The starting design is a 92-residue minibinder that stretches across its target, an actinomycete protein annotated as 3-oxoacyl-[acyl-carrier-protein] synthase III. All the structures and binding outcomes here come from computer prediction, not from measurement.

Target sequence: MCLVSNGVLQDPYTGKRIEFHRGADSSSAVQIDHIVALGDAWQKGAQGLSPQRRLALANDPLNLLAVDGPENVKKSDGDAATWLPPNTSFRCEYVARQVSVKAAYELWITDAEKQSMERVLASCPWQASQSSAL

Starting design: SSSSSSSSNSPTSQLFKLLDKKKLISEEDAELRGGSKRLPGESEEAYARRIKEGEEKYGKDSPLNTVEQLFEKASDIQLKYFSKQIDYTLDQ

Co-folded model of the target and the binder:
Amino acid sequence: MCLVSNGVLQDPYTGKRIEFHRGADSSSAVQIDHIVALGDAWQKGAQGLSPQRRLALANDPLNLLAVDGPENVKKSDGDAATWLPPNTSFRCEYVARQVSVKAAYELWITDAEKQSMERVLASCPWQASQSSAL
Amino acid sequence: SSSSSSSSNSPTSQLFKLLDKKKLISEEDAELRGGSKRLPGESEEAYARRIKEGEEKYGKDSPLNTVEQLFEKASDIQLKYFSKQIDYTLDQ
């Protein structure tokens, strides 16, 4: 089996180019983020989903993104009212993914969250929703 | 009024429609649902069921969290998605 020896991520959250190597502690440099954090989802409707739908939410490529590890730690379980990517050019897609995942998995939002998302989308007339693969 | 019709045809209009349909929850209620405390108005049976289901929230196996886990155990559909995001070199 071929193993990844090196990789380069153009990190969507910070806008930085991140190199990583097999054998280094790449778990601190690049992490796989759940775009809608699983803790946020738990508070906002995931408890009412079947176990199969909760597993799908955690594994759906729509809800997954490879990102800068340190920035992902700052995001934590934040929603769009508490954290947006510092890379402002990614905010349109980030919010579109948040809305698309929350629609696909019947999750709820707060009023503050809705206002933040609408504020971002107001500058993004080109941005389409995305469908779940699962 | 005619300018608003061009805005309604934009790709983002579906996102706004999705947001308009979303159920709202207060920040206070969301915080309570994240903890072990019984919610206001929640029956004892509903509470017990919610806590039991929360013990295995998202399945027995951990979701992908690291790039190592990605290349070791991601499904084919997940790998396809991530190969668009990451430029990588394979050994040999």
């Amino acid at each position: 089996m071929c193993l990844v020896s090196n990789g380069v991520l153009q990190d969507p959250y910070t806008g930085k180019r991140i190199e990583f190597h097999r054998g280094a502690d790449s778990s601190s440099a690049v992490q796989i983020d759940h775009i809608v954090a699983l803790g946020d989802a738990w508070q906002k409707g995931a408890q009412g989903l079947s176990p199969q739908r909760r597993l799908a939410l955690a594994n759906d490529p729509l809800n997954l993104l490879a990102v800068d590890g340190p920035e992902n730690v700052k995001k934590s379980d934040g929603d769009a009212a508490t954290w947006l990517p510092p890379n402002t050019s990614f905010r349109c897609e980030y919010v579109a993914r948040q809305v698309s995942v929350k629609a696909a998995y019947e999750l709820w939002i707060t009023d503050a969250e809705k206002q933040s998302m609408e504020r971002v989308l107001a500058s993004c007339p080109w941005q389409a929703s995305q469908s779940s693969a699962l | 009024s005619s300018s608003s019709s061009s805005s309604s045809n934009s790709p983002t209009s579906q996102l706004f429609k999705l947001l308009d349909k979303k159920k709202l929850i207060s920040e206070e209620d969301a915080e309570l649902r994240g903890g072990s405390k019984r919610l206001p108005g929640e029956s004892e049976e509903a509470y017990a069921r919610r806590i039991k289901e929360g013990e295995e929230k998202y399945g027995k196996d951990s979701p992908l969290n690291t790039v190592e886990q990605l290349f070791e155990k991601a499904s084919d559909i997940q790998l396809k998605y991530f190969s668009k995001q990451i430029d990588y070199t394979l050994d040999q």

The binder's first helix lays L15, F16, L18 and L19 against a largely hydrophobic patch around the target's V99 and L121. The following loop runs along target W108 and I109, and the third helix meets target W42 and R54. Further on, the fourth and fifth helices cover target F20, I32 and L64 to A66, and a closing strand pairs with the target's N-terminal strand. Each mutant is compared with the reference, meaning the best design so far, and every substitution is in the binder.

Y81V makes the modelled interaction much weaker. The tyrosine, in the fifth helix, rests on target P61, whereas valine touches target L64 and L65 instead. Far away, binder K57 loses its hold on target W42 and R54. A short, branched side chain probably cannot fill the space the ring occupied.

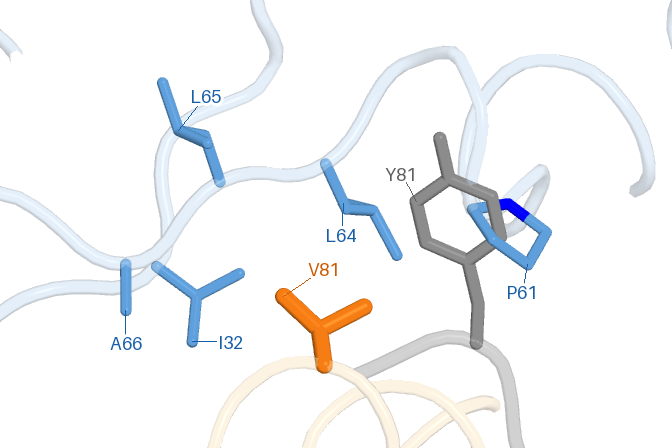
Y81V near target P61, L64 and L65, with the old binder laid onto the new pose, the old side chain gray, the new one orange and target residues blue. Each close-up shows one of several predicted models, with close polar atoms joined by dashes; only those that persist from model to model count as bonds in the text.

With L19I, in the first helix, predicted binding is about the same. Both side chains touch target V99, but isoleucine trades target M117 for K114 and E118. The site seems to accept either shape of hydrophobic side chain. The reference keeps its leucine.

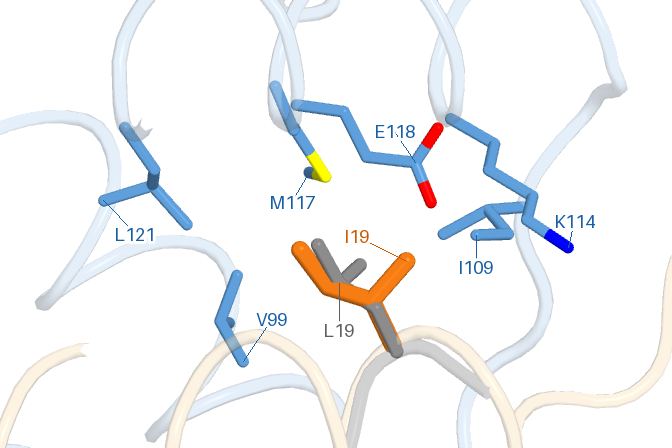
L19I among target V99, K114, M117 and E118.

T66S leaves the modelled interface essentially as good as before. This loop threonine leans on target S27, while serine only grazes target I32. The methyl group and its contact appear to contribute little, and the substitution is not kept.

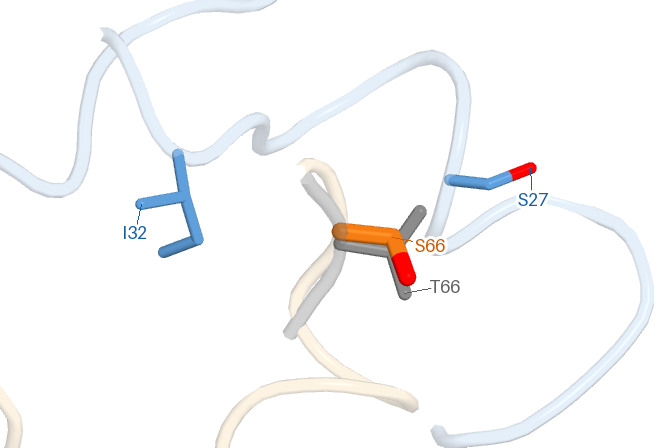
T66S with target S27 and I32.

E31D makes no real difference to predicted binding either. Both acids sit in the second helix and hardly reach target Q43, so shortening the side chain has little to disturb.

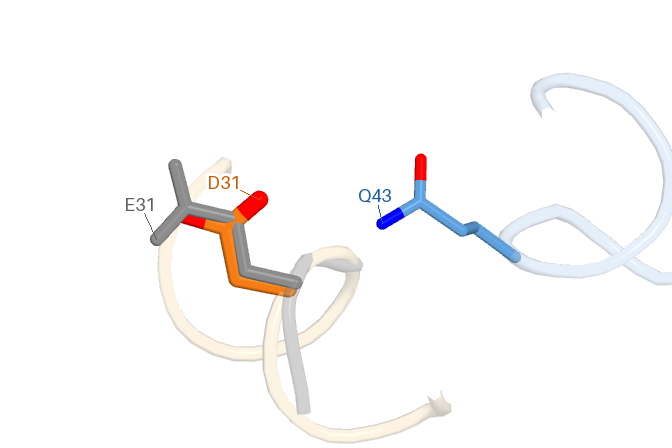
E31D beside target Q43.

I77P gives a better predicted binder and becomes the reference. The isoleucine only brushes target P61 and A133, and proline makes no lasting contact at all. Binder T12 gains packing on target L121 and hydrogen bonds to the target backbone, but those also appeared with Y81V and L19I, so the contacts do not explain the gain. Proline may help by stiffening the backbone near the start of the fifth helix.

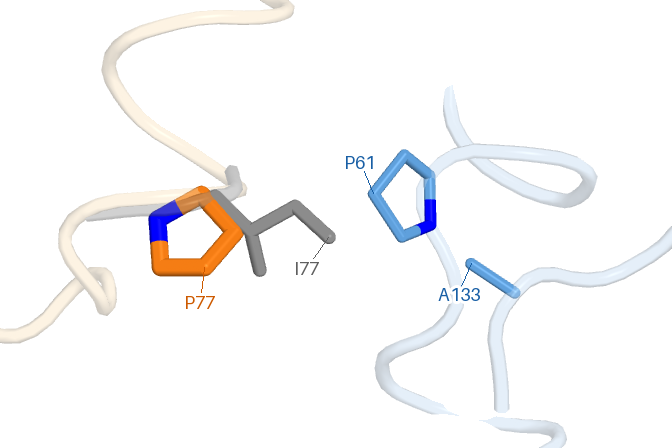
I77P with target P61 and A133.

The modelled interface improves with K57F. In the third helix, the lysine lies against target W42 and hydrogen-bonds to R54 through its own backbone. Phenylalanine spreads across target L38, W42, A46, R54 and L57, a mostly hydrophobic pocket that plausibly suits a ring better than a charged chain. Next door, binder Y58 gives up target A46 and its hydrogen bonds to the target backbone, while binder E53 gains a salt bridge to target R54. The new reference carries both I77P and K57F.

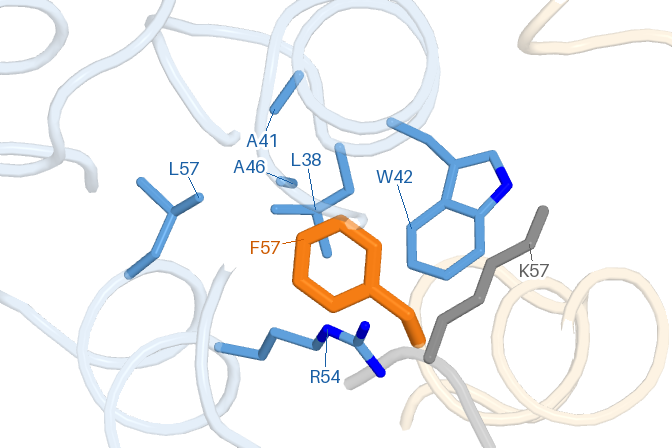
K57F among target L38, A41, W42, A46, R54 and L57.

F71L produces a much poorer predicted binder. Phenylalanine and leucine both pack on target V4 from the fourth helix, so the contacts do not account for a drop this large. The cause could lie in how the binder's own helix settles.

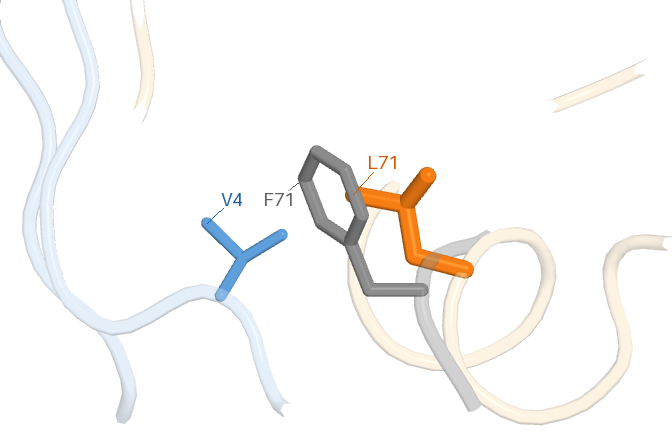
F71L next to target V4.

Predicted binding holds steady with E68D, also in the fourth helix. Glutamate hydrogen-bonds to target S26 and the backbone of G23, while the shorter aspartate scarcely reaches S26. These bonds seem dispensable, perhaps because water can replace them. The reference is unchanged.

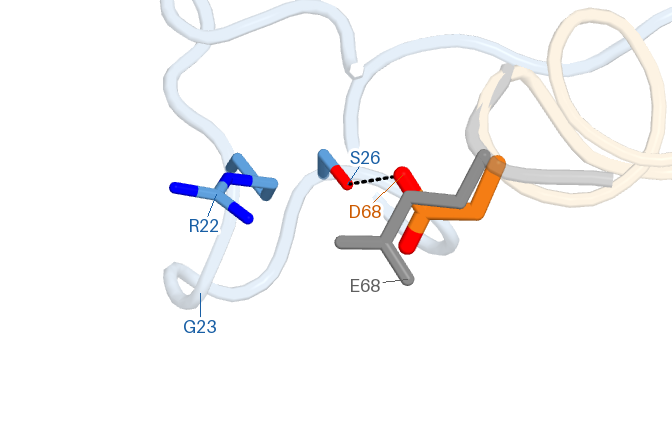
E68D near target R22, G23 and S26.

When I25L, E31L, R33Y and Y81Q arrive together, the modelled interface deteriorates sharply. Binder L25 preserves the contacts with target W108 and I109 and adds T110, L31 has no stable partner, and Y33 packs on target Q47 and W108 but lacks the arginine's backbone hydrogen bond to Q47.

In the current reference, binder Y81 packs on target P61 and L64 and hydrogen-bonds to both their backbones and to R97. Glutamine retains the bonds to the backbone and the packing on P61, but loses the rest. That makes Y81Q a suspect given the valine result, although this mutant cannot single it out.

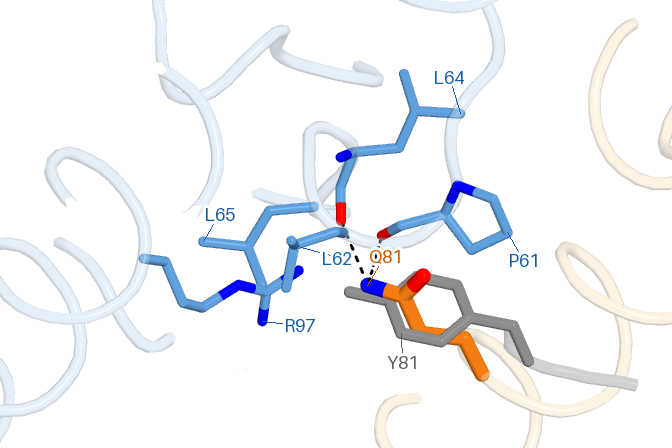
Y81Q with target P61, L64 and R97.

T12Y makes the modelled interaction weaker. The threonine, early in the first helix, hydrogen-bonds to the backbone of target C124, P125 and Q127. Tyrosine adds packing on target W126 but keeps only a bond to P125, and binder L15 loses touch with target Q127 through S129. The bulky ring probably prevents the close approach that a small hydroxyl-bearing residue allows.

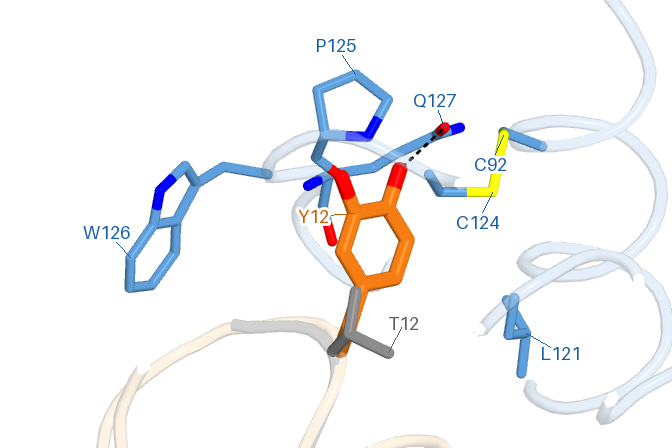
T12Y against target L121 and the C124 to Q127 loop.

L19E is a poorer predicted binder too. Glutamate forms a salt bridge with target K114 but abandons the leucine's contacts with target V99 and M117, and binder T12 loses backbone hydrogen bonds. Since isoleucine was tolerated, the likely need here is a hydrophobic group on V99, which a new charge pair does not replace.

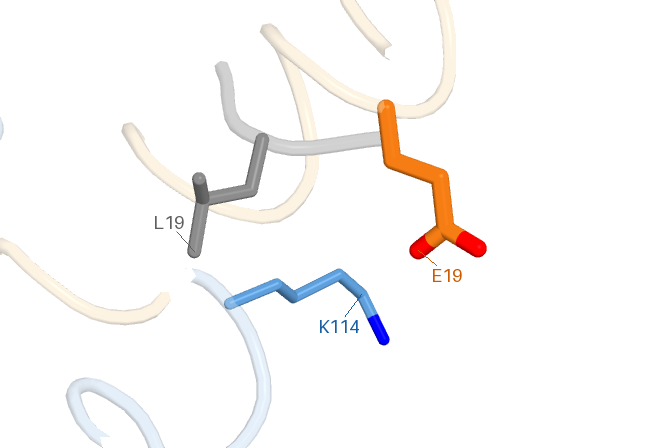
L19E and target K114, with the old binder laid onto the new pose.

One position along, D20Y weakens the modelled interaction. Aspartate forms a salt bridge with target K114, though it also sits near the like charge of target E118. Tyrosine removes both interactions and simply packs on K114, while contacts shift along the first helix. The lysine may prefer a compact polar partner to a large ring.

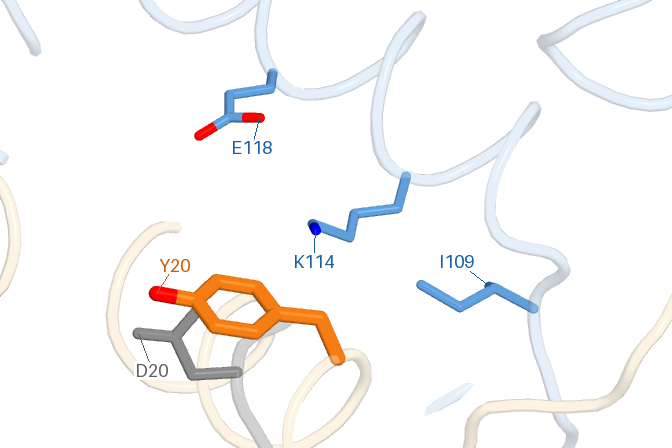
D20Y with target I109, K114 and E118.

The modelled interface deteriorates with Y81R. Arginine still touches target P61 and finds the backbone of target N59, but it loses the tyrosine's hydrogen bonds and its packing on target L64. Binder Q78 also loses its bonds to N59. Together with the valine result, this suggests that the site values a flat ring tipped with a hydroxyl. A positive charge near target R97 may be a further handicap.

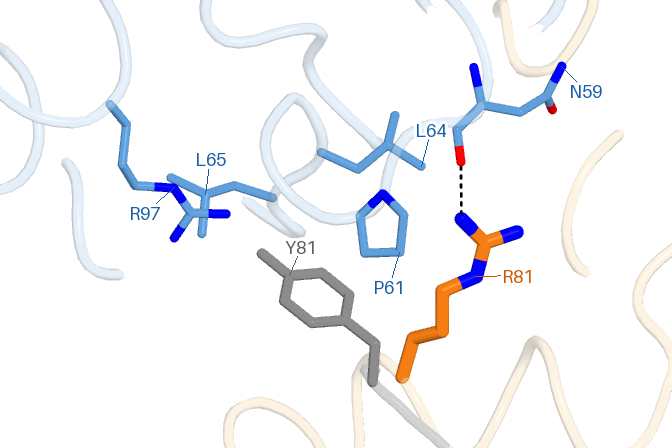
Y81R among target N59, P61, L64 and R97.

F16L has little effect on predicted binding. Leucine covers target E118 and L121 just as phenylalanine does, so this part of the first helix apparently needs no aromatic ring. The reference retains F16.

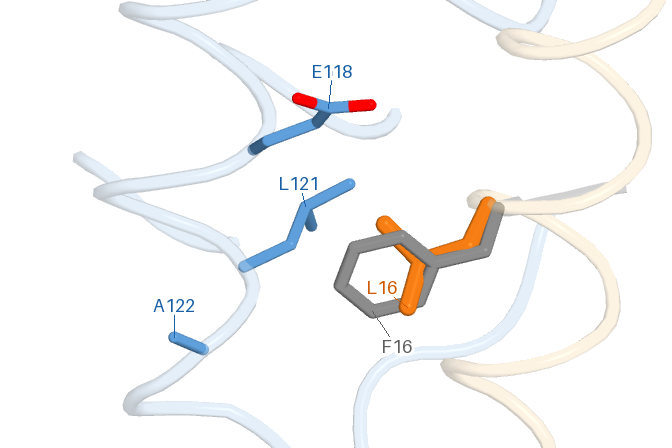
F16L with target E118, L121 and A122.

The modelled interaction is about as strong with K23Y as without it. Either loop residue packs on target W108 and makes a backbone-to-backbone hydrogen bond with target I109. That bond does not depend on a particular side chain, which may explain the tolerance. The lysine stays.

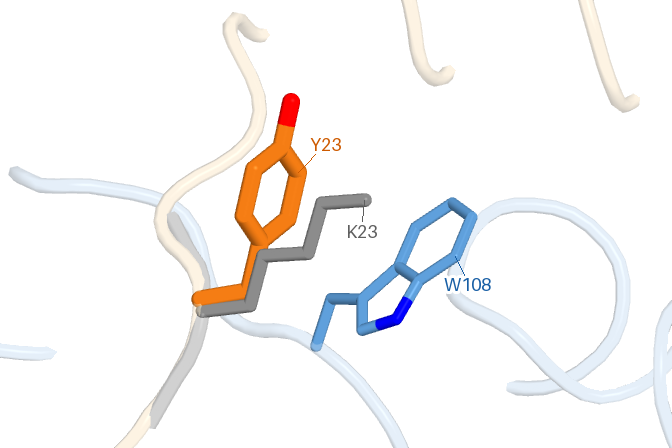
K23Y beside target W108.

T66S, now tested alongside I77P and K57F, again leaves predicted binding level. As before, serine gives up target S27 and only skims target I32, while binder V67 picks up target S26. The threonine remains, though its contact looks minor in both backgrounds.

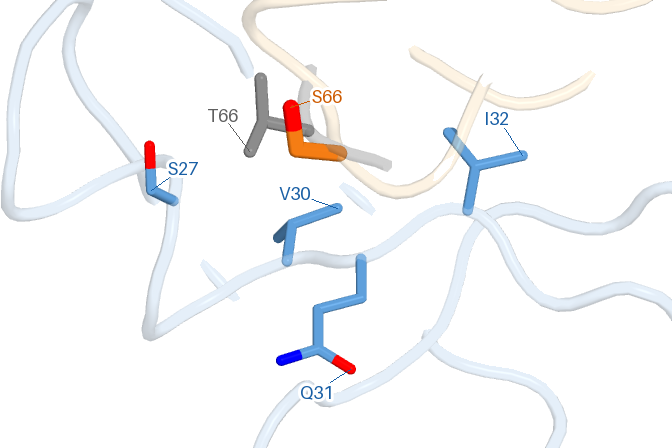
T66S near target S27, V30, Q31 and I32.

Combining R33Y, T66V, L90T and D91I yields a poorer predicted binder. Binder Y33 keeps the arginine's contacts and adds target Q43, while V66 lets go of target S27. In the closing strand, T90 still touches target C2 and V4 and adds L3. Binder I91 preserves the backbone pairing with target L3 but cannot form the aspartate's salt bridge to target R22. Losing that bridge is a plausible cost, but the blame cannot be assigned to any one substitution.

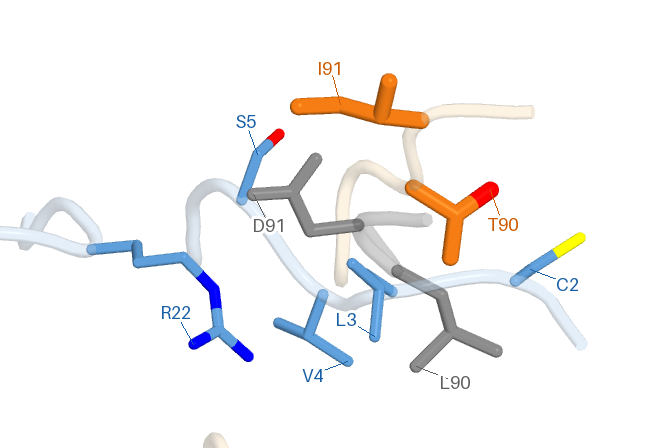
D91I and L90T with target C2, L3, V4, S5 and R22.

With D20N, L64F, E68D and F71G together, the modelled interaction gets stronger, and this mutant becomes the reference. Binder N20 hydrogen-bonds to target K114 without placing a negative charge near target E118. Binder F64 packs on target I32, which the leucine hardly reached, and D68 exchanges the glutamate's hydrogen bonds for contact with target S27. Binder G71 has only slight contact with target C2 and V4, while elsewhere binder D61 gains contacts with target L55 and N59.

The credit belongs to the set, especially as E68D alone was neutral. Glycine at position 71 is surprising after the F71L result, and shows that the ring is dispensable in this combination.

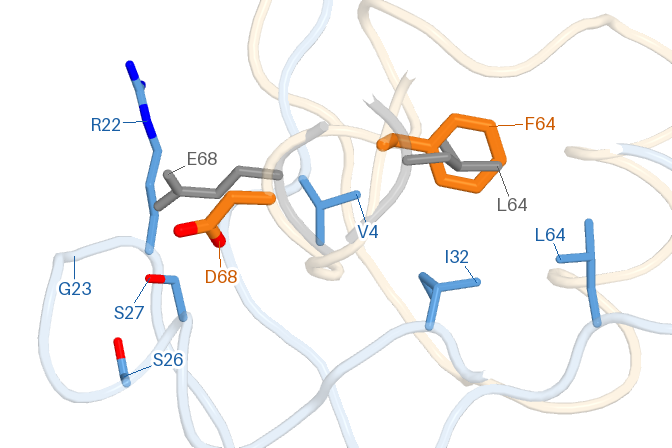
E68D and L64F with target G23, S26, S27 and I32.

That mutant is the best design overall, carrying D20N, K57F, L64F, E68D, F71G and I77P. It is a far better predicted binder than the starting design, and its interface is modelled with confidence.

Final design: SSSSSSSSNSPTSQLFKLLNKKKLISEEDAELRGGSKRLPGESEEAYARRIKEGEEFYGKDSPFNTVDQLGEKASDPQLKYFSKQIDYTLDQ

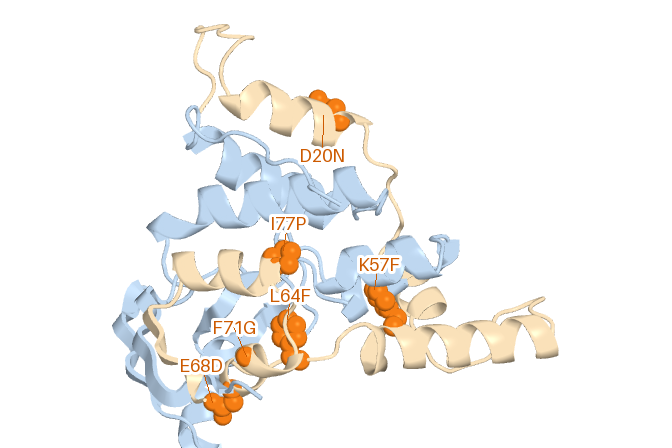
The whole final complex, with the target pale blue, the binder pale orange and the side chains that differ from the start as orange spheres.

For this target, the predictions favor hydrophobic packing with a few well-placed polar groups. The clearest preferences are phenylalanine at binder position 57 for the pocket around target W42, tyrosine at 81 against target P61 and L64, and threonine at 12 for the target's C124 to Q127 backbone. Position 19 does well with leucine or isoleucine on target V99, and 16 with phenylalanine or leucine on target L121. Proline is favored at 77, although it makes no steady contact.

With less certainty, the predictions favor a small polar residue at binder position 20 facing target K114, phenylalanine at 64 on target I32, and aspartate at 91 beside target R22. The backbone pairing with target I109 and the target's N-terminal strand persists in the best design and looks worth preserving. Binder positions 23, 31, 66 and 68 tolerate the single substitutions tried there. The changes to avoid are a bulky ring at 12 or 20, an acid at 19, valine or arginine at 81, and leucine at 71, a position best judged together with its neighbors.